# Mutations in a minibinder directed at PhnG

The target was the phosphonate C-P lyase system protein PhnG from Pseudomonadota.

Target sequence: MDLSQNEAARKHWISMLSQALPEELETAFEALAESPDYRWLRPAESGLAMVRARAGGTGQRFNLGETTMTRASILLGDTAGHGYLIGRNKRHAELAAVFDALLQQPSLQSKLLESVIQPIAERLHSNKKQQSQETDKTRVEFFTMVRGESD

Starting binder sequence: SPEELLEKVLEFLEENPSFSKESADPDEDEEEFEFPTSSSIISSARLYKDKNGRWVLEVDLNQ

Predicted complex (target, then binder):
């Protein structure tokens, strides 16, 4: 993990990889010119997590429910990659970790951002914008969007 | 409702990944999630295994 100025970029691609469709990552993995040579740091593991919440630091926690989470970590050379997601898809978490590590390599970063990360981000952005326009944002902005071109 | 809150918590966790600094440590049972400062219902979250090996996701909610 690099603590330099690209932390914001890395947070972005880790988030996109977590929210990817599994087939998006499988397709991208198959398209790689060479199979990456990685080993496990943390083998992919799915688990049922108890979700407990606390309001405002009062010290009393309450149970919100349960969710399945999956996490994985790999080492590509000396670069660690990490994958996290909600659900049980271990392969998804594995591929997320692999692409996290690949994206940290300067020679691959721009290509993978454009070919893998950007399409995921565009899909998620398009879905989110459409939902906002159909429910809350469209109703609220009709009164204030007299001028236009605010988006 | 508790169900709606859980859904929002999980959505925020998917959008706010955790990082590990120690690339060679094969067994890290506790992770901390980072959240944007501008807005969220969550101020912090930790994922760890309890003594029985069960995952616990503890969240602190904004007031």
């Amino acid at each position: 993990m690099d603590l330099s100025q690209n932390e914001a970029a890395r947070k972005h691609w880790i988030s996109m990889l977590s929210q990817a469709l599994p087939e998006e990552l499988e397709t991208a993995f198959e398209a790689l010119a060479e199979s990456p040579d990685y080993r496990w740091l943390r083998p992919a593991e799915s688990g049922l997590a108890m979700v407990r919440a606390r309001a405002g630091g009062t010290g009393q926690r309450f149970n919100l429910g349960e969710t399945t989470m999956t996490r994985a970590s790999i080492l590509l050379g000396d670069t660690a990659g990490h994958g996290y997601l909600i659900g049980r898809n271990k392969r998804h978490a594995e591929l997320a970790a692999v692409f996290d590590a690949l994206l940290q390599q300067p020679s691959l970063q721009s290509k993978l951002l454009e070919s893998v990360i950007q399409p995921i981000a565009e899909r998620l952005h398009s879905n989110k914008k459409q939902q906002s326009q159909e429910t809350d944002k469209t109703r609220v902005e009709f009164f204030t969007m007299v001028r236009g071109e605010s988006d | 409702s508790p169900e709606e809150l859980l859904e929002k918590v999980l959505e925020f966790l998917e959008e706010n990944p955790s990082f590990s600094k120690e690339s060679a440590d094969p067994d890290e049972d506790e992770e901390e999630f980072e959240f944007p400062t501008s807005s969220s219902i969550i101020s912090s979250a930790r994922l760890y295994k309890d003594k029985n090996g069960r995952w616990v996701l503890e969240v602190d909610l904004n007031q």

All structures and binding effects described here came from computation rather than measurement.

Design 1. The binder mutations E31Y+L57M were predicted to leave binding about the same. In the first strand, Y31 gave up glutamate's salt bridges to target R42 and R71, but hydrogen-bonded to R42 and still touched target Y84. In the third strand, M57 kept the backbone pairing with target M50 and R52 and extended its packing from target V51 to M69. The starting sequence remained the working design.

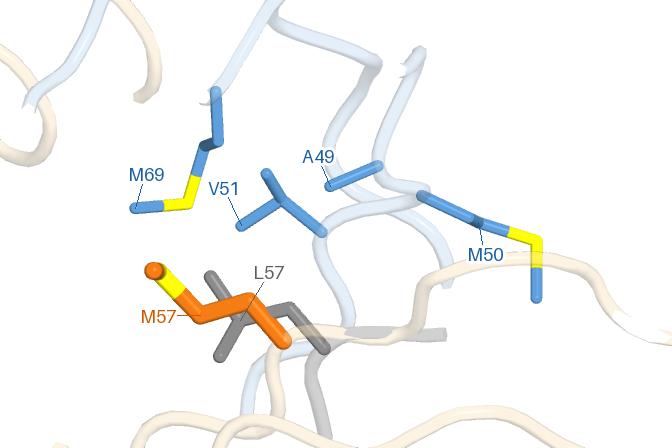
L57M beside target A49, M50, V51 and M69, with the old side chain gray, the new one orange and target residues blue. Each close-up shows one of several predicted models, with close polar atoms joined by dashes; the text goes by what most predictions agree on, which may be fewer bonds.

Design 2. L5N+R46K+E58T was predicted to impair binding. In the helix, polar N5 only grazed target L64, against which leucine had packed. T58 lacked glutamate's salt bridge to target R61, and the binder shifted. These losses may have outweighed any relief from K46 no longer placing a positive charge near R61.

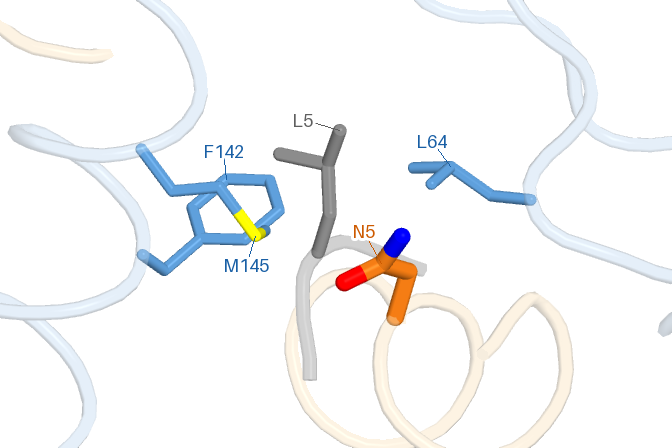
L5N with target L64, F142 and M145.

Design 3. Predicted binding was impaired by L10I+A24L+L47N. In the second strand, N47 exchanged leucine's nonpolar contact with target M69 for packing and a hydrogen bond with target Y84. I10 touched target I86 instead of T67, while loop position 24 stayed peripheral. Binder D29 and E31 also lost their salt bridges. An amide may suit the surface around M69 poorly, although that mutation was not tested alone.

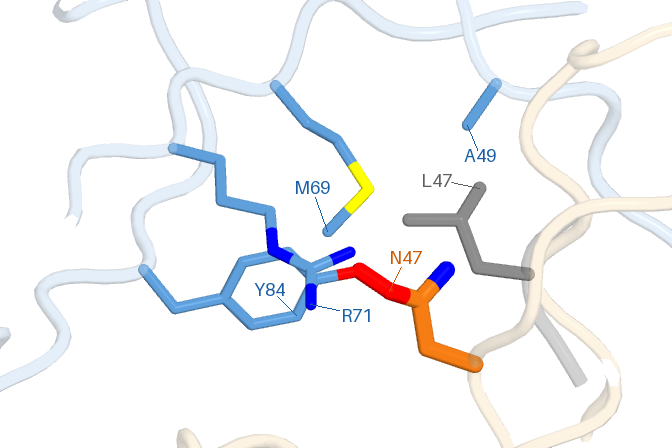
L47N with target A49, M69, R71 and Y84.

Design 4. E31D+W55F had little effect on predicted binding. The shorter D31 scarcely reached target R42 and no longer engaged R71 or Y84. In the third strand, F55 covered less surface than tryptophan but retained target E45, G47, A49 and R71, along with the backbone bond to M50. A smaller ring thus appeared adequate, and the E31 salt bridges dispensable.

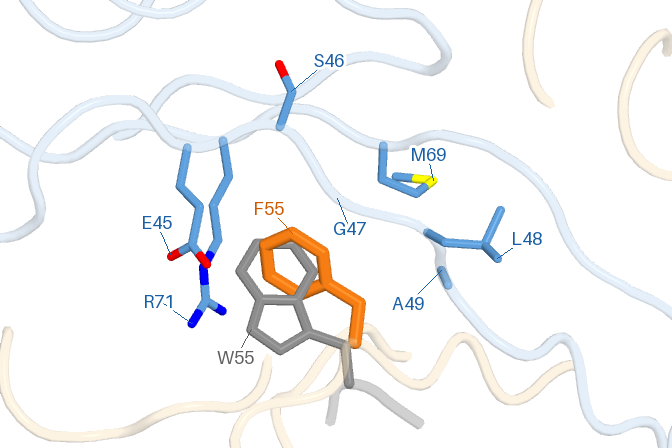
W55F with target E45 through A49, M69 and R71.

Design 5. With E28A+K49R, binding was predicted to weaken. Loop residue A28 lost the backbone hydrogen bond to target R42. In the second strand, R49 failed to keep lysine's salt bridge to target E45 yet stayed near the like-charged R71, plausibly leaving repulsion without compensation. The binder moved, and its D29, E31 and E34 lost salt bridges.

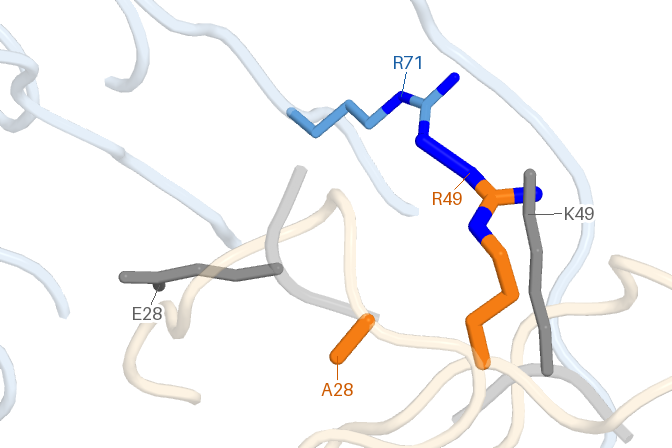
K49R+E28A with target R71, the old binder overlaid on the new pose.

Design 6. F19L+P26D+V59L also impaired predicted binding. In the loop after the helix, F19 had rested against target R10, K11 and I14, whereas L19 merely brushed K11. D26 made no lasting contact. L59 preserved its strand pairing and added packing on target V51 and A53, but the binder shifted, and this gain may not have repaid the lost aromatic contact.

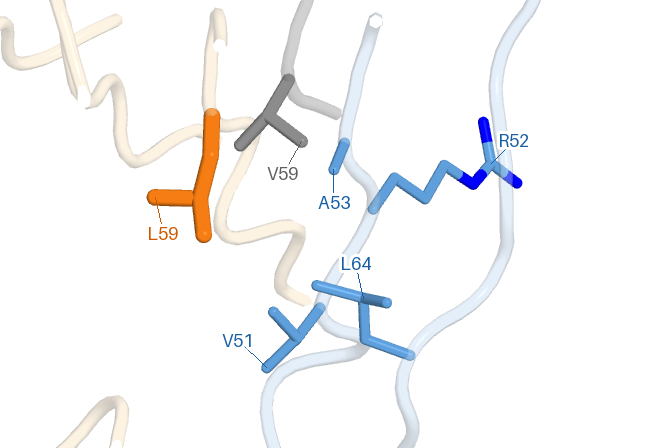
V59L with target V51, R52, A53 and L64.

Design 7. No appreciable change in binding was predicted for E31K+R46Y. K31 kept only the packing against target Y84, while Y46 removed a positive charge near target R61 without forming a steady contact. Tolerance of a charge reversal again suggested that position 31 contributed little through its salt bridges.

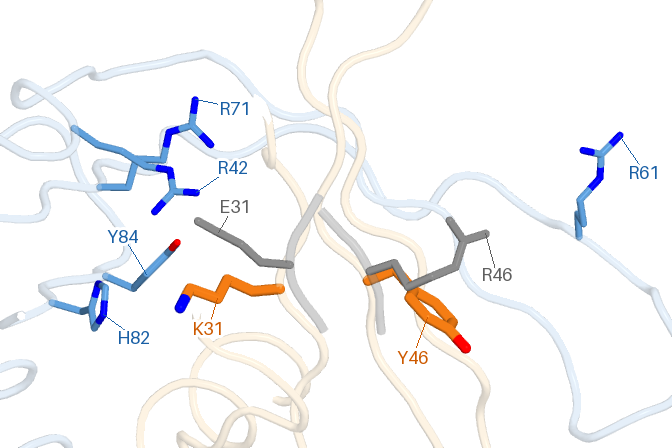
E31K+R46Y with target R42, R61, R71, H82 and Y84.

Design 8. P2R+P17M+W55F was predicted to improve binding and became the working design. R2 packed against target L64, which proline had hardly reached. In the loop, M17 lay against target Y84 and I86, whereas proline had faced K11 and I14; its flexible, nonpolar chain plausibly suited this strand surface. F55 made the same contacts as in design 4. Because that design had been neutral, position 2 or 17 was the likelier source of the gain.

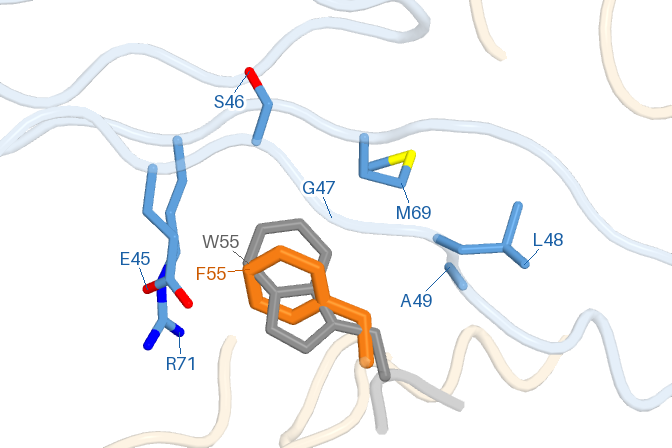
W55F with target E45 through A49, M69 and R71.

Design 9. Adding F33E+L47F improved predicted binding, and both mutations were carried forward. F47 retained leucine's contacts with target M69 and Y84 and also reached R71, consistent with a flat ring fitting among methionine, tyrosine and arginine side chains. In the first strand, E33 gave up packing on Y84 and only skirted target K11. Binder F55 gained contact with target M69, and binder K21 with target H82. The contacts pointed toward F47, but the two mutations were not separated.

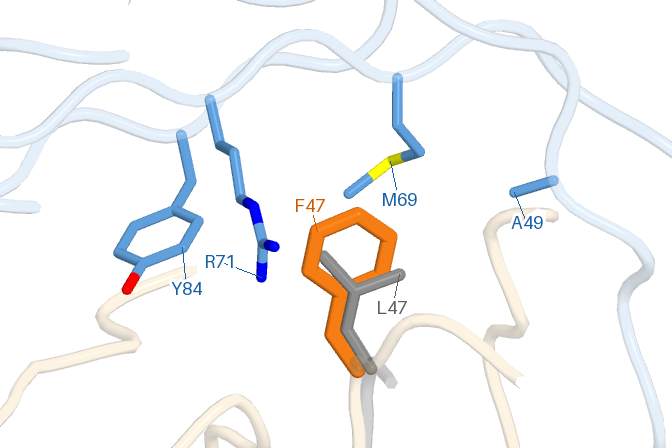
L47F with target A49, M69, R71 and Y84.

Design 10. E14R+E58D was predicted to bind about as well as the working design, which was retained. R14, in the helix, packed on target I86 as glutamate had, suggesting that its charge mattered little. In the third strand, the shorter D58 preserved the salt bridges to target R52 and R61.

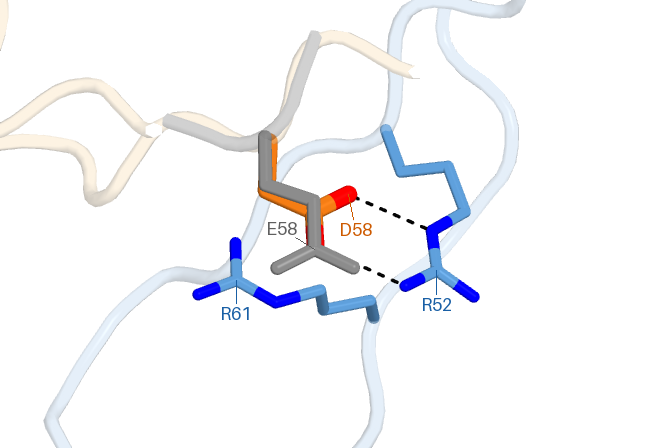
E58D with target R52 and R61.

Design 11. E22P+F47W+Q63R was predicted to impair binding. W47 lost phenylalanine's packing on target M69, R71 and Y84, perhaps because the larger ring did not fit. Loop residue P22 touched target H82 but could not keep the salt bridge to target R10. The terminal R63 remained marginal, and the binder shifted.

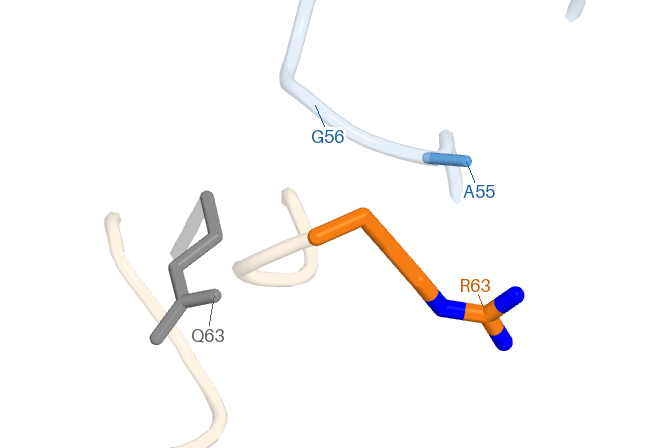
Q63R with target A55 and G56, the old binder overlaid on the new pose.

Design 12. A large loss of binding was predicted for L10W+E58L+Q63N. W10 kept target I86 but lost T67, and binder V9 and E15 also lost contacts, suggesting that the bulky ring disturbed the helix's seating. L58 still lay against target R52 and R61 but offered these arginines no countercharge. N63 had no stable contact.

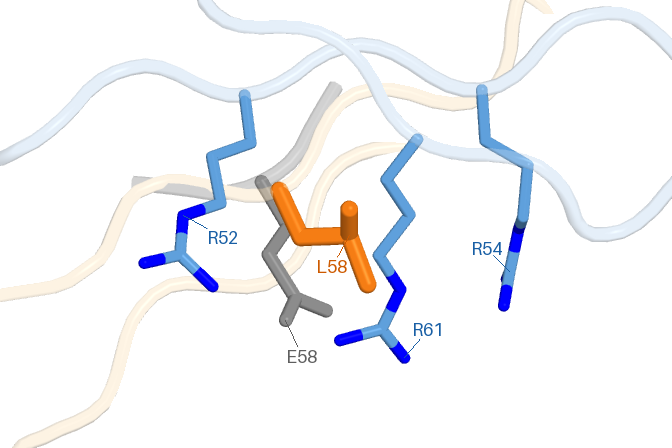
E58L with target R52, R54 and R61.

Design 13. E15Y+N16T+S23H sharply impaired predicted binding. At the end of the helix, Y15 kept the backbone hydrogen bond to target S15 but replaced the one to Q19 with packing. Positions 16 and 23 had little contact before or after. The binder shifted and its M17, S18 and K21 lost contacts, so the mutations may have acted through the shape of this loop.

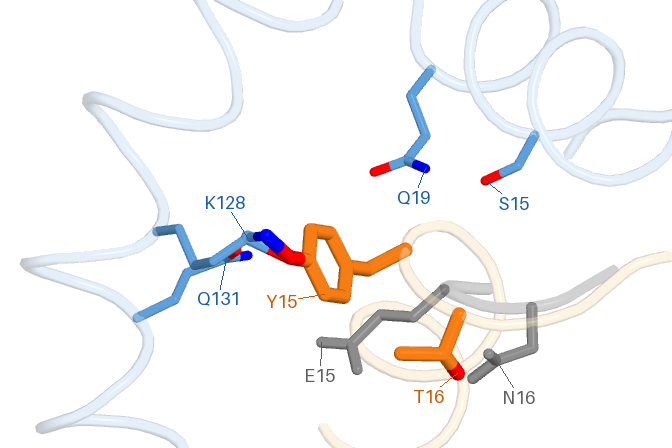
E15Y+N16T with target S15, Q19, K128 and Q131.

Design 14. For T37S+E58D, predicted binding fell steeply. Neither threonine nor serine at loop position 37 made steady target contact, and D58 kept its salt bridges to target R52 and R61. The tolerance of E58D in design 10 cast suspicion on T37S, possibly through the binder's own fold, but the contacts did not explain so large a loss.

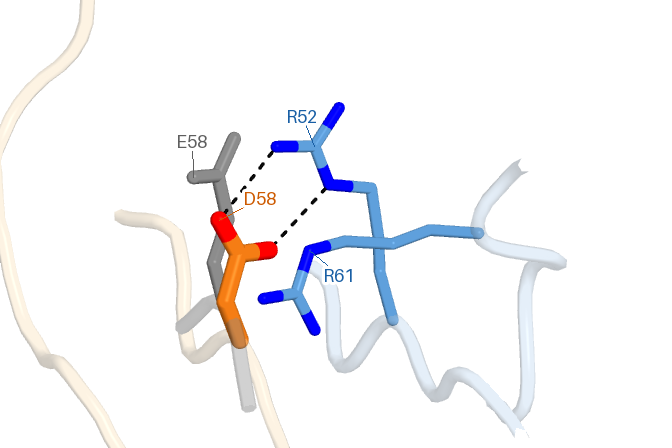
E58D with target R52 and R61.

Design 15. L10M+K49D was predicted to impair binding greatly. M10 touched target T67 and I86, as leucine had. D49 traded the salt bridge to target E45 for bridges to R42 and R71. The binder shifted, separating its M17 from target Y84 and its E15 from target S15 and Q19. Together with design 5, this suggested that the pairing of K49 with E45 helped hold the pose.

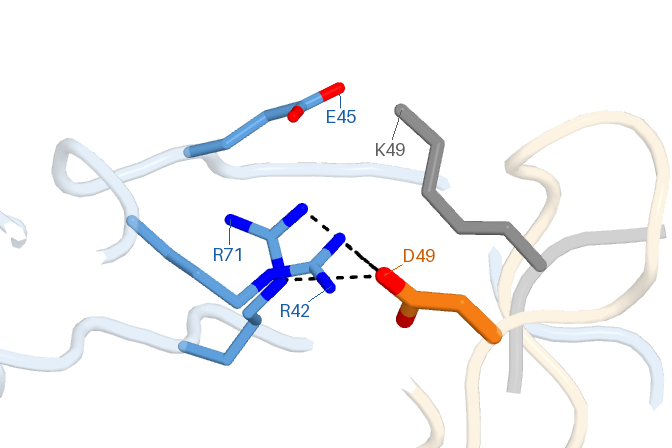
K49D with target R42, E45 and R71.

Design 16. E14I+E22D+L57F weakened predicted binding. I14 still packed on target I86, and F57 kept its backbone pairing while spreading from target V51 onto A49 and M69. The shorter D22, however, lost the salt bridge to target R10, and neighboring binder K21 lost its backbone bond to R10. Loosening of this loop may have outweighed the added packing.

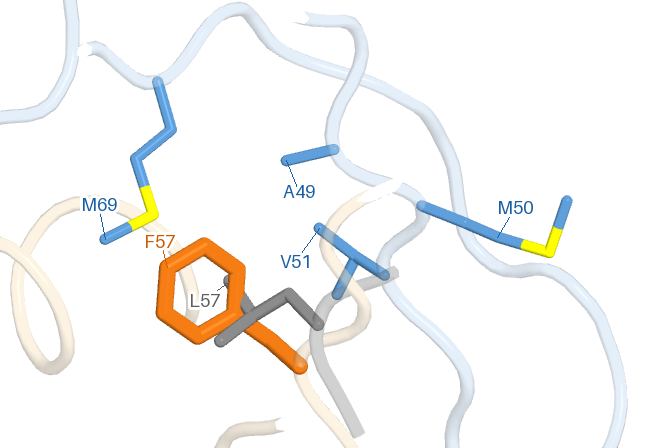
L57F with target A49, M50, V51 and M69.

Design 9 was the best overall. It carried P2R+P17M+F33E+L47F+W55F and was predicted to bind far better than the starting design, with a confidently modelled interface.

Final binder sequence: SREELLEKVLEFLEENMSFSKESADPDEDEEEEEFPTSSSIISSARFYKDKNGRFVLEVDLNQ

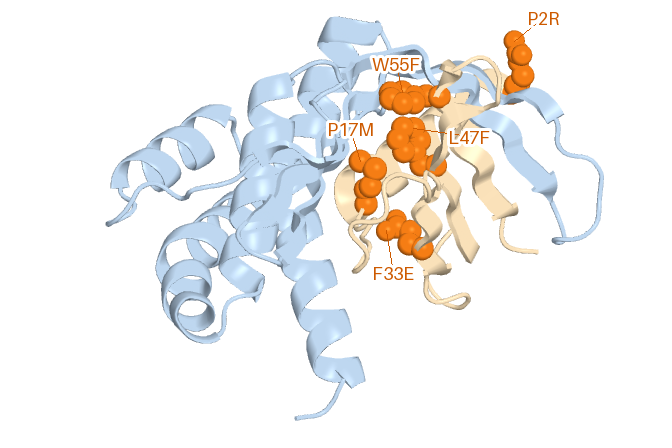
The final complex, with the target pale blue, the binder pale orange and side chains that differ from the start as orange spheres.

The predictions favored a binder that pairs backbone to backbone with target M50, R52 and R54, here through F55, L57, V59 and L61. Beside this strand, they favored nonpolar helix residues (L5, L6, V9 and L10) against target V51, L64, T67 and I86, with R2 also reaching L64. The target surface around M69, R71 and Y84 was best served by methionine at binder position 17 and phenylalanine at 47 and 55.

Around this core, the predictions favored an acid at binder position 58 for target R52 and R61, lysine at 49 for target E45, and glutamate at 22 for target R10. Binder position 31 accepted varied side chains despite its salt bridges.

Most cautions rest on combined mutations. The predictions disfavored designs with a polar residue at binder position 5, asparagine or tryptophan at 47, an uncharged residue at 58, or replacements for L10, E22 or K49. They also argued for care around binder positions 15, 16, 23 and 37, where large predicted losses came with little change in direct contact.